# Interface mutations in a minibinder against a Streptomyces peptidase inhibitor

The starting design is a 67-residue minibinder that lays two helices against a peptidase inhibitor from Streptomyces. The target sequence may represent one domain of that protein.

Target: MKKTRSAGTRTVRWAGAVMLSVVGLSLTAPQAQAAKSDCYAGAFCAYTQDSFAGTPGKVYENNTDLTGFNSFAHPKSIYNHGNSCDVTIYTGKGYTGSQMTIERGDAYTLGSGSTFRLNGIASNKWVNCR

Starting design: SLEEELKSLNKMAFTLFKMIVKTKRKIKRAAAEGNTKETAKNTEILITLEIQEERVGERIEEVTAKL

Predicted structure:
Amino acid sequence: MKKTRSAGTRTVRWAGAVMLSVVGLSLTAPQAQAAKSDCYAGAFCAYTQDSFAGTPGKVYENNTDLTGFNSFAHPKSIYNHGNSCDVTIYTGKGYTGSQMTIERGDAYTLGSGSTFRLNGIASNKWVNCR
Amino acid sequence: SLEEELKSLNKMAFTLFKMIVKTKRKIKRAAAEGNTKETAKNTEILITLEIQEERVGERIEEVTAKL
């Protein structure tokens, strides 16, 4: 059953290129996993990997229910690339639960004990615009 | 009880998260002002907060696994 390999390594077969070329592959991913650049202007983004790696989930509006959006369920990094507003994020739907306002331009890697990594971001609201 | 402990741990994690965000904002402002003393002071505080947050997260996982 399980054949999940777990183990492994999987290194990457392509790893052979790694060292020299691409660090980790696509390295820190200077290109493919370029940190914040995949969070397009105007968005608030949540990444499922640390340090803004991978393709983030992006939201551009207020959302009362993000619980179906996988990137926001246990994000490991977040970035407010909004054009003119801060964003308040909430652990509950409908702007309820624990909340924190992330200022425009701010980005954080969320540690394993972080409230929003453990409990998720279930709603967001743009605030303090302009 | 483990349930009560988990509730306290979640409150502690949220307090630490708020403090971490506030400290990162202080570092950003101090760095923009060229205030190296304040930058260094808040960086030491941040490291301590992040270690505490990690420990709280580890305990949350342990308690959750026992429930």

The binder's first helix makes most of the contacts. Its F14, F17, K18 and V21 cover a largely hydrophobic target surface that includes M100, Y108, L110, T115 and F116. Farther along, binder K24 lies against target Y108, while R25 and K28 form salt bridges in the acidic patch made by target E103 and D106. On the second helix, binder E53 meets the target loop at G113 and S114, and I60 rests on target L118.

All structures and binding changes described here are predictions from a computational model, not measurements. Each candidate carries mutations in the binder and is compared with the running best, initially the starting design.

## The edges of the hydrophobic surface

The first candidate, A13I with K24R, gives a large predicted loss. Binder A13 originally only grazes target G113 and T115, and K24 packs against target Y108. The mutant has no reliable pose, so its contacts cannot be read. Isoleucine may be too bulky so near the target loop, but the pair does not separate the two effects.

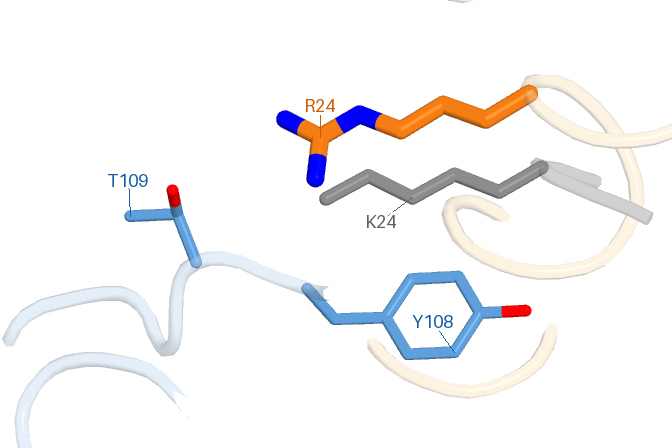
K24R beside target Y108 and T109, with the old side chain in gray, the new one in orange and target residues in blue. Here and below, any dashes link polar atoms that lie close in one sampled model; some don't hold up in repeat predictions, and the text doesn't count them.

K18V with E53D is predicted to be strongly deleterious. Binder K18 lies on target M100 and E53 on target G113 and S114, but the model cannot place the mutant with confidence. Both replacements are shorter and less favorable in a helix, so either reduced reach or a weakened scaffold could be responsible.

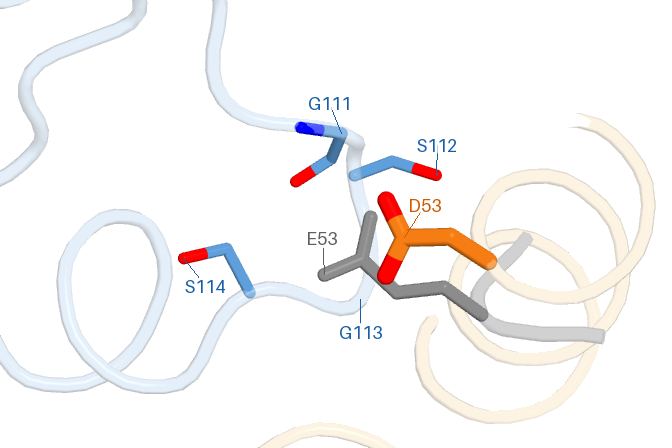
E53D beside the target loop from G111 to S114.

A13H with K18W also underperforms by a wide margin in silico, and yields no dependable complex. One ring replaces the small methyl group near target G113 and T115, and another replaces the flexible lysine over target M100. Crowding at either site is plausible. The starting design remains the running best.

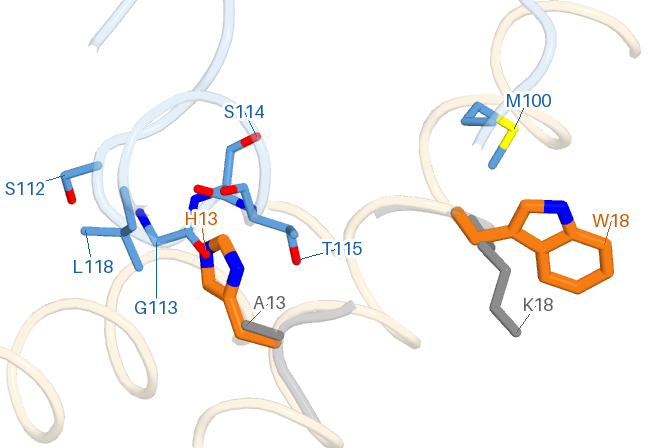
K18W and A13H laid onto the earlier design's pose, with target M100, S112 to T115 and L118.

## The target's short helix and neighboring loop

N10Y with K24R produces a large predicted gain and becomes the running best. Binder N10 scarcely reaches target T115, whereas Y10 packs against target L118, a contact that binder I60 gives up. An aromatic ring is a reasonable cover for this leucine. Binder R24 keeps the lysine's packing on target Y108. Since arginine is compatible with a gain here, A13I becomes the likelier cause of the first candidate's loss.

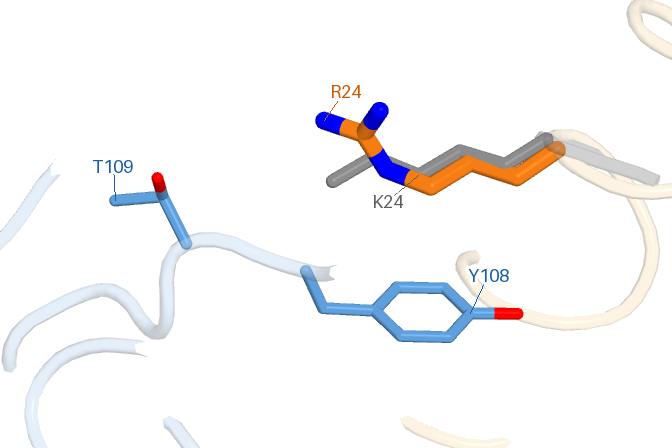
K24R next to target Y108 and T109.

E53Q with T64Q is predicted to be beneficial, and both mutations are carried forward. Binder Q53 retains the packing on target G113 and S114, extends it to G111, and hydrogen bonds to the G111 backbone. Its own backbone also bonds to that of G113. A neutral amide can donate hydrogen bonds where a carboxylate cannot, which probably suits this glycine-rich loop.

Position 64 makes no persistent target contact before or after, although its contribution is not tested separately. Elsewhere, binder K28 gains a salt bridge to target E103 and I60 returns to target L118, while binder F14 leaves target Q99.

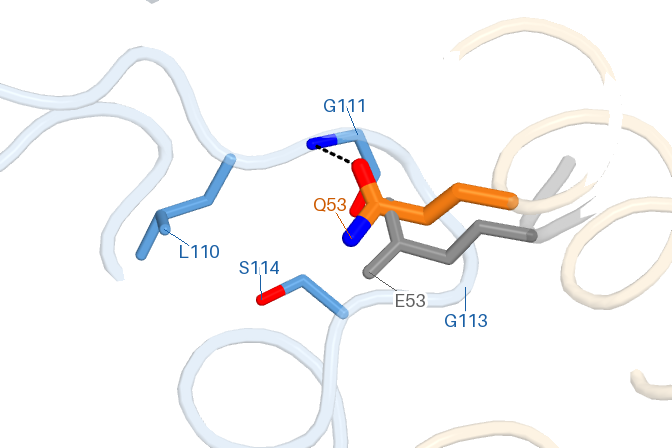
E53Q with target L110, G111, G113 and S114.

The reversion Y10N, made alone, causes a large predicted loss. In the running best, binder Y10 packs on target L118 and N119, whereas the asparagine holds no lasting contact. The pose shifts, and the K28 salt bridge to target E103 and the I60 packing on target L118 both disappear. This isolates the tyrosine as an important residue, probably an anchor for this end of the helix, and Y10 stays.

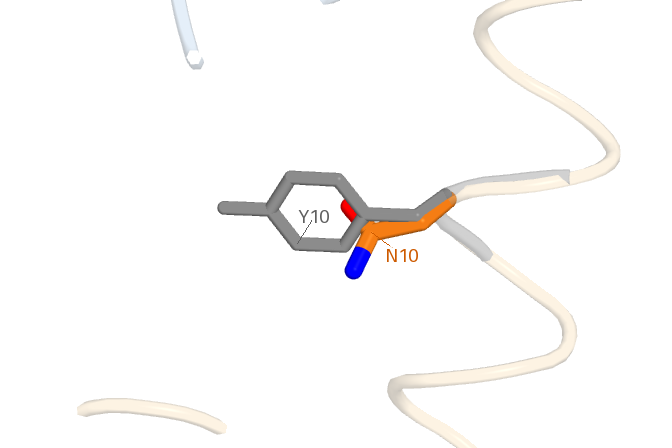
Y10N with the old binder laid onto the new pose, where no target residue is close enough to be drawn.

## The central face and the acidic patch

V21L with R25V is predicted to be strongly deleterious. Binder L21 still packs on target M100 and Y108, as the valine does. V25, however, only brushes target Y108, giving up the arginine's packing and salt bridge with target E103 and its hydrogen bond to the T101 backbone. Binder Q53 also loses its hydrogen bonds to the loop, and I60 leaves target L118. Removing a positive charge beside an acidic patch is the more evident explanation, though the larger leucine may also displace the helix.

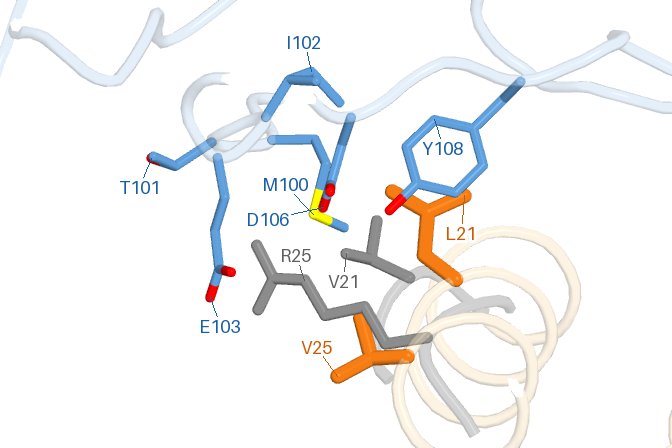
V21L and R25V with target M100 to E103, D106 and Y108.

F17I with G57T underperforms severely in silico and has no trustworthy pose. Binder F17 normally sits among target M100, L110 and F116, and isoleucine keeps its hydrophobic character without the reach or flat face of a ring. Binder G57 lies just within touch of target S112 and G113, where a branched threonine may not fit. Either change could account for the result.

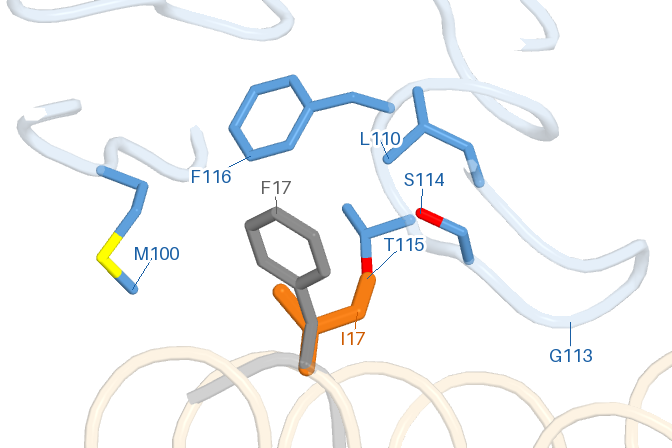
F17I laid onto the earlier design's pose, with target M100, L110 and G113 to F116.

A large predicted loss also follows F17K with V21W, for which no credible binding mode emerges. Lysine would bring a charge into the nonpolar site occupied by binder F17. Tryptophan would need much more room than binder V21 takes up against target M100 and Y108.

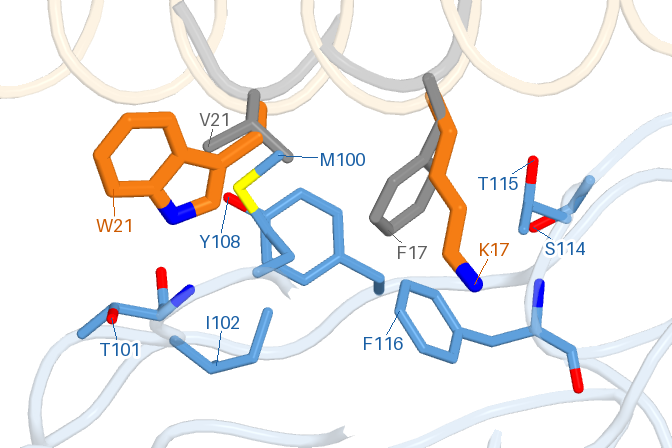
F17K and V21W laid onto the earlier design's pose, with target residues including M100, Y108 and F116.

K18A with R25K is predicted to be neutral, and the running best is unchanged. Binder A18 keeps only a slight touch on target M100, but binder F14 now packs there and I20 picks up target Y108. Binder K25 preserves the packing and salt bridge with target E103 while dropping the hydrogen bond to the T101 backbone. Unless the mutations offset each other, this suggests that position 25 needs its charge more than that bond, and that the long side chain at 18 is dispensable.

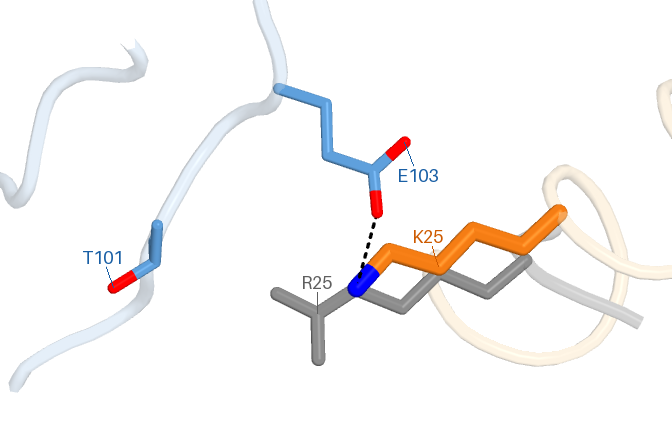
R25K with target T101 and E103.

F17S with R25Y is predicted to be highly deleterious, and the complex cannot be modelled reliably. Serine is small and polar, so it would leave target M100, L110 and F116 poorly covered. Tyrosine cannot replace the salt bridge from binder R25 to target E103. The hydrophobic center and the charge pairing are thus probably weakened together.

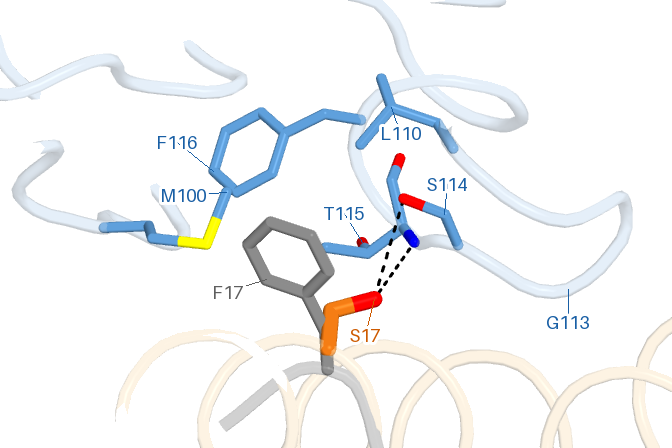
F17S with target M100, L110 and G113 to F116.

F17Y with V21T gives a large predicted loss, again with the pose uncertain. Both mutations roughly preserve shape, but each puts a hydroxyl into the binder surface that covers target M100 and its hydrophobic neighbors. Burying such groups without hydrogen-bond partners is costly, which may explain the outcome. The binder keeps F17 and V21.

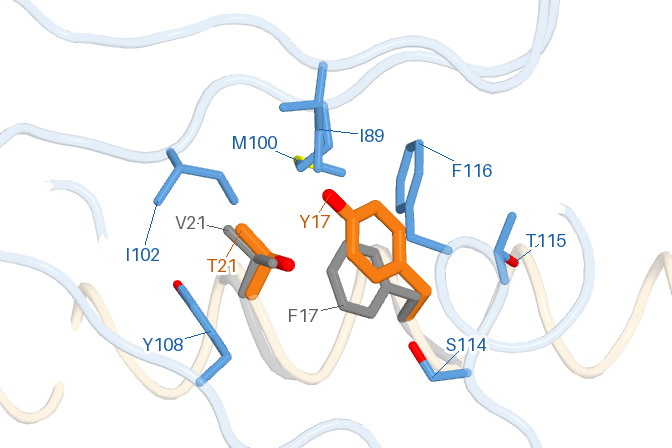
F17Y and V21T laid onto the earlier design's pose, with target residues including I89, M100, Y108 and F116.

## Around target S112 and T115

A13T with F14H underperforms heavily in silico. Binder T13 presses on target G113, which the alanine only skims. Binder F14 packs on target S98 and T115 and bonds to T115 through the backbone, while H14 packs and hydrogen bonds with T115 but no longer covers S98.

The pose moves, so that binder Y10 leaves target N119 and Q53 loses its hydrogen bonds to the loop. New contacts from binder F17 to target Y108, R29 to E103 and E61 to S112 evidently do not compensate. Added bulk at 13 and a smaller, more polar ring at 14 are both possible causes.

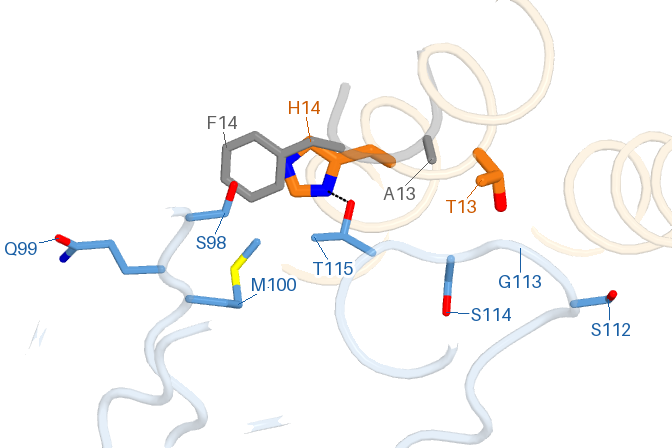
F14H and A13T with target S98 to M100 and S112 to T115.

F14W is predicted to be beneficial and becomes the running best. Binder W14 keeps the packing on target S98 and T115 and the backbone hydrogen bond to T115, and it also reaches target M100 and F116. As the only mutation, it can be credited with the gain, most likely because the broader indole covers more of the hydrophobic surface.

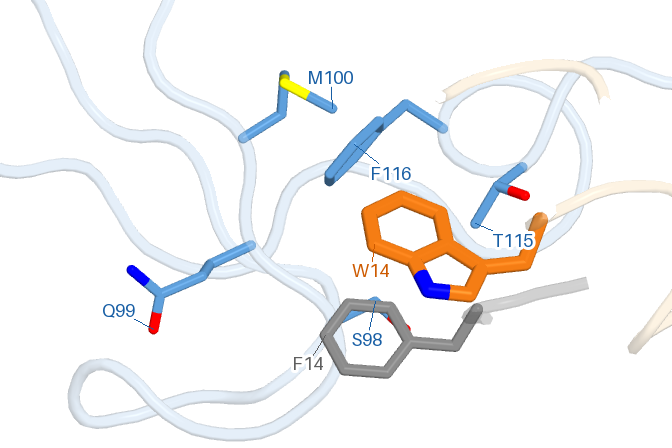
F14W with target S98, Q99, M100, T115 and F116.

A13I with E54D results in a large predicted loss and no well-defined pose. Binder A13 lightly touches target G113, T115 and L118, and there may be little room for isoleucine. In the running best, binder E54 packs on target G111 and hydrogen bonds to both the backbone and side chain of S112. Aspartate retains the charge but may be too short to make those bonds.

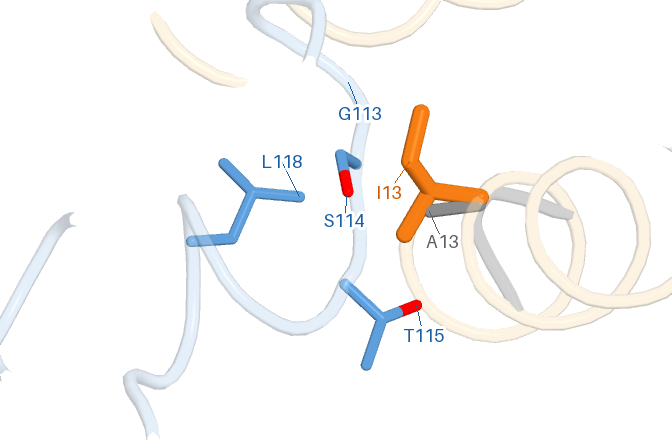
A13I laid onto the earlier design's pose, with target G113, S114, T115 and L118.

A13L with E54K is predicted to be strongly deleterious, and the binder adopts a different pose. Binder L13 packs against target G113, while K54 makes no sustained contact, losing the glutamate's hold on target G111 and S112. Lysine cannot accept hydrogen bonds as a carboxylate does, and leucine may push the helix away from the loop. Neither mutation is kept.

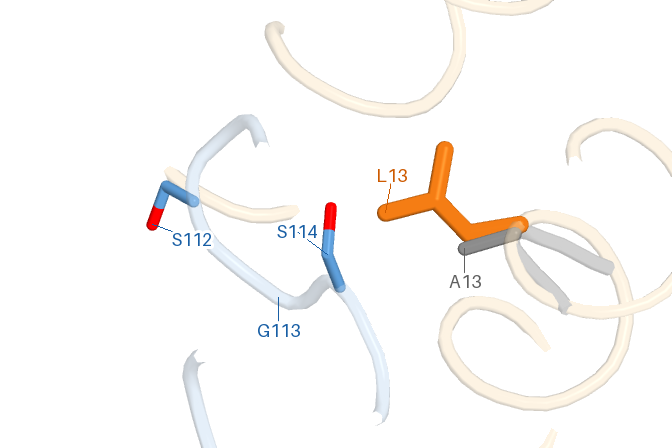
A13L with the old binder laid onto the new pose, beside target S112, G113 and S114.

## The interface as a whole

The best design overall carries N10Y, F14W, K24R, E53Q and T64Q. It far outperforms the starting design in silico, and its interface is predicted with confidence.

Final design: SLEEELKSLYKMAWTLFKMIVKTRRKIKRAAAEGNTKETAKNTEILITLEIQQERVGERIEEVQAKL

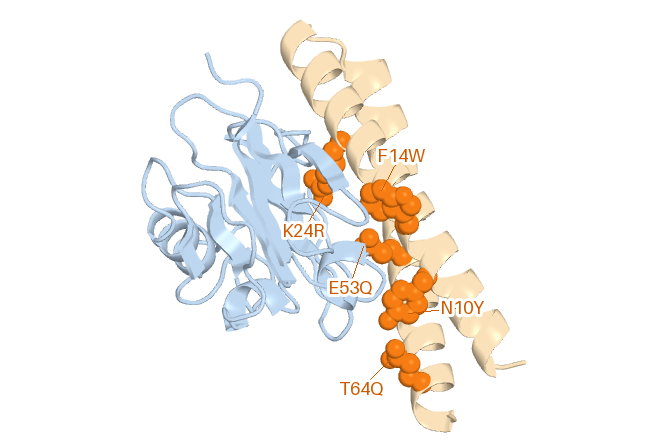
The whole final complex, with the target in pale blue, the binder in pale orange and side chains that differ from the start as orange spheres.

The predictions favor an aromatic stripe along the binder's first helix: tyrosine at 10 over target L118 and N119, tryptophan at 14 reaching target M100 and F116, and phenylalanine at 17 among target M100, L110 and F116. A compact valine at 21 continues it toward target Y108, where binder R24 also packs. Positions 10 and 14 have the firmest support, because each is tested alone.

At the polar edges, the model favors arginine or lysine at binder position 25, alongside K28, facing the target's acidic E103 and D106. On the second helix, it favors glutamine at 53 and glutamate at 54 for hydrogen bonding to the target loop from G111 to G113, with I60 covering target L118.

The changes to avoid are inferred from paired mutations and are therefore less certain. They include anything larger than alanine at binder position 13, replacement of F17, bulk or polarity at 21, and loss of the positive charge at 25. The same holds for shortening 53 or 54, reversing the charge at 54, and enlarging G57. Position 18 appears to tolerate alanine, whereas valine and tryptophan there occur only in candidates with large predicted losses.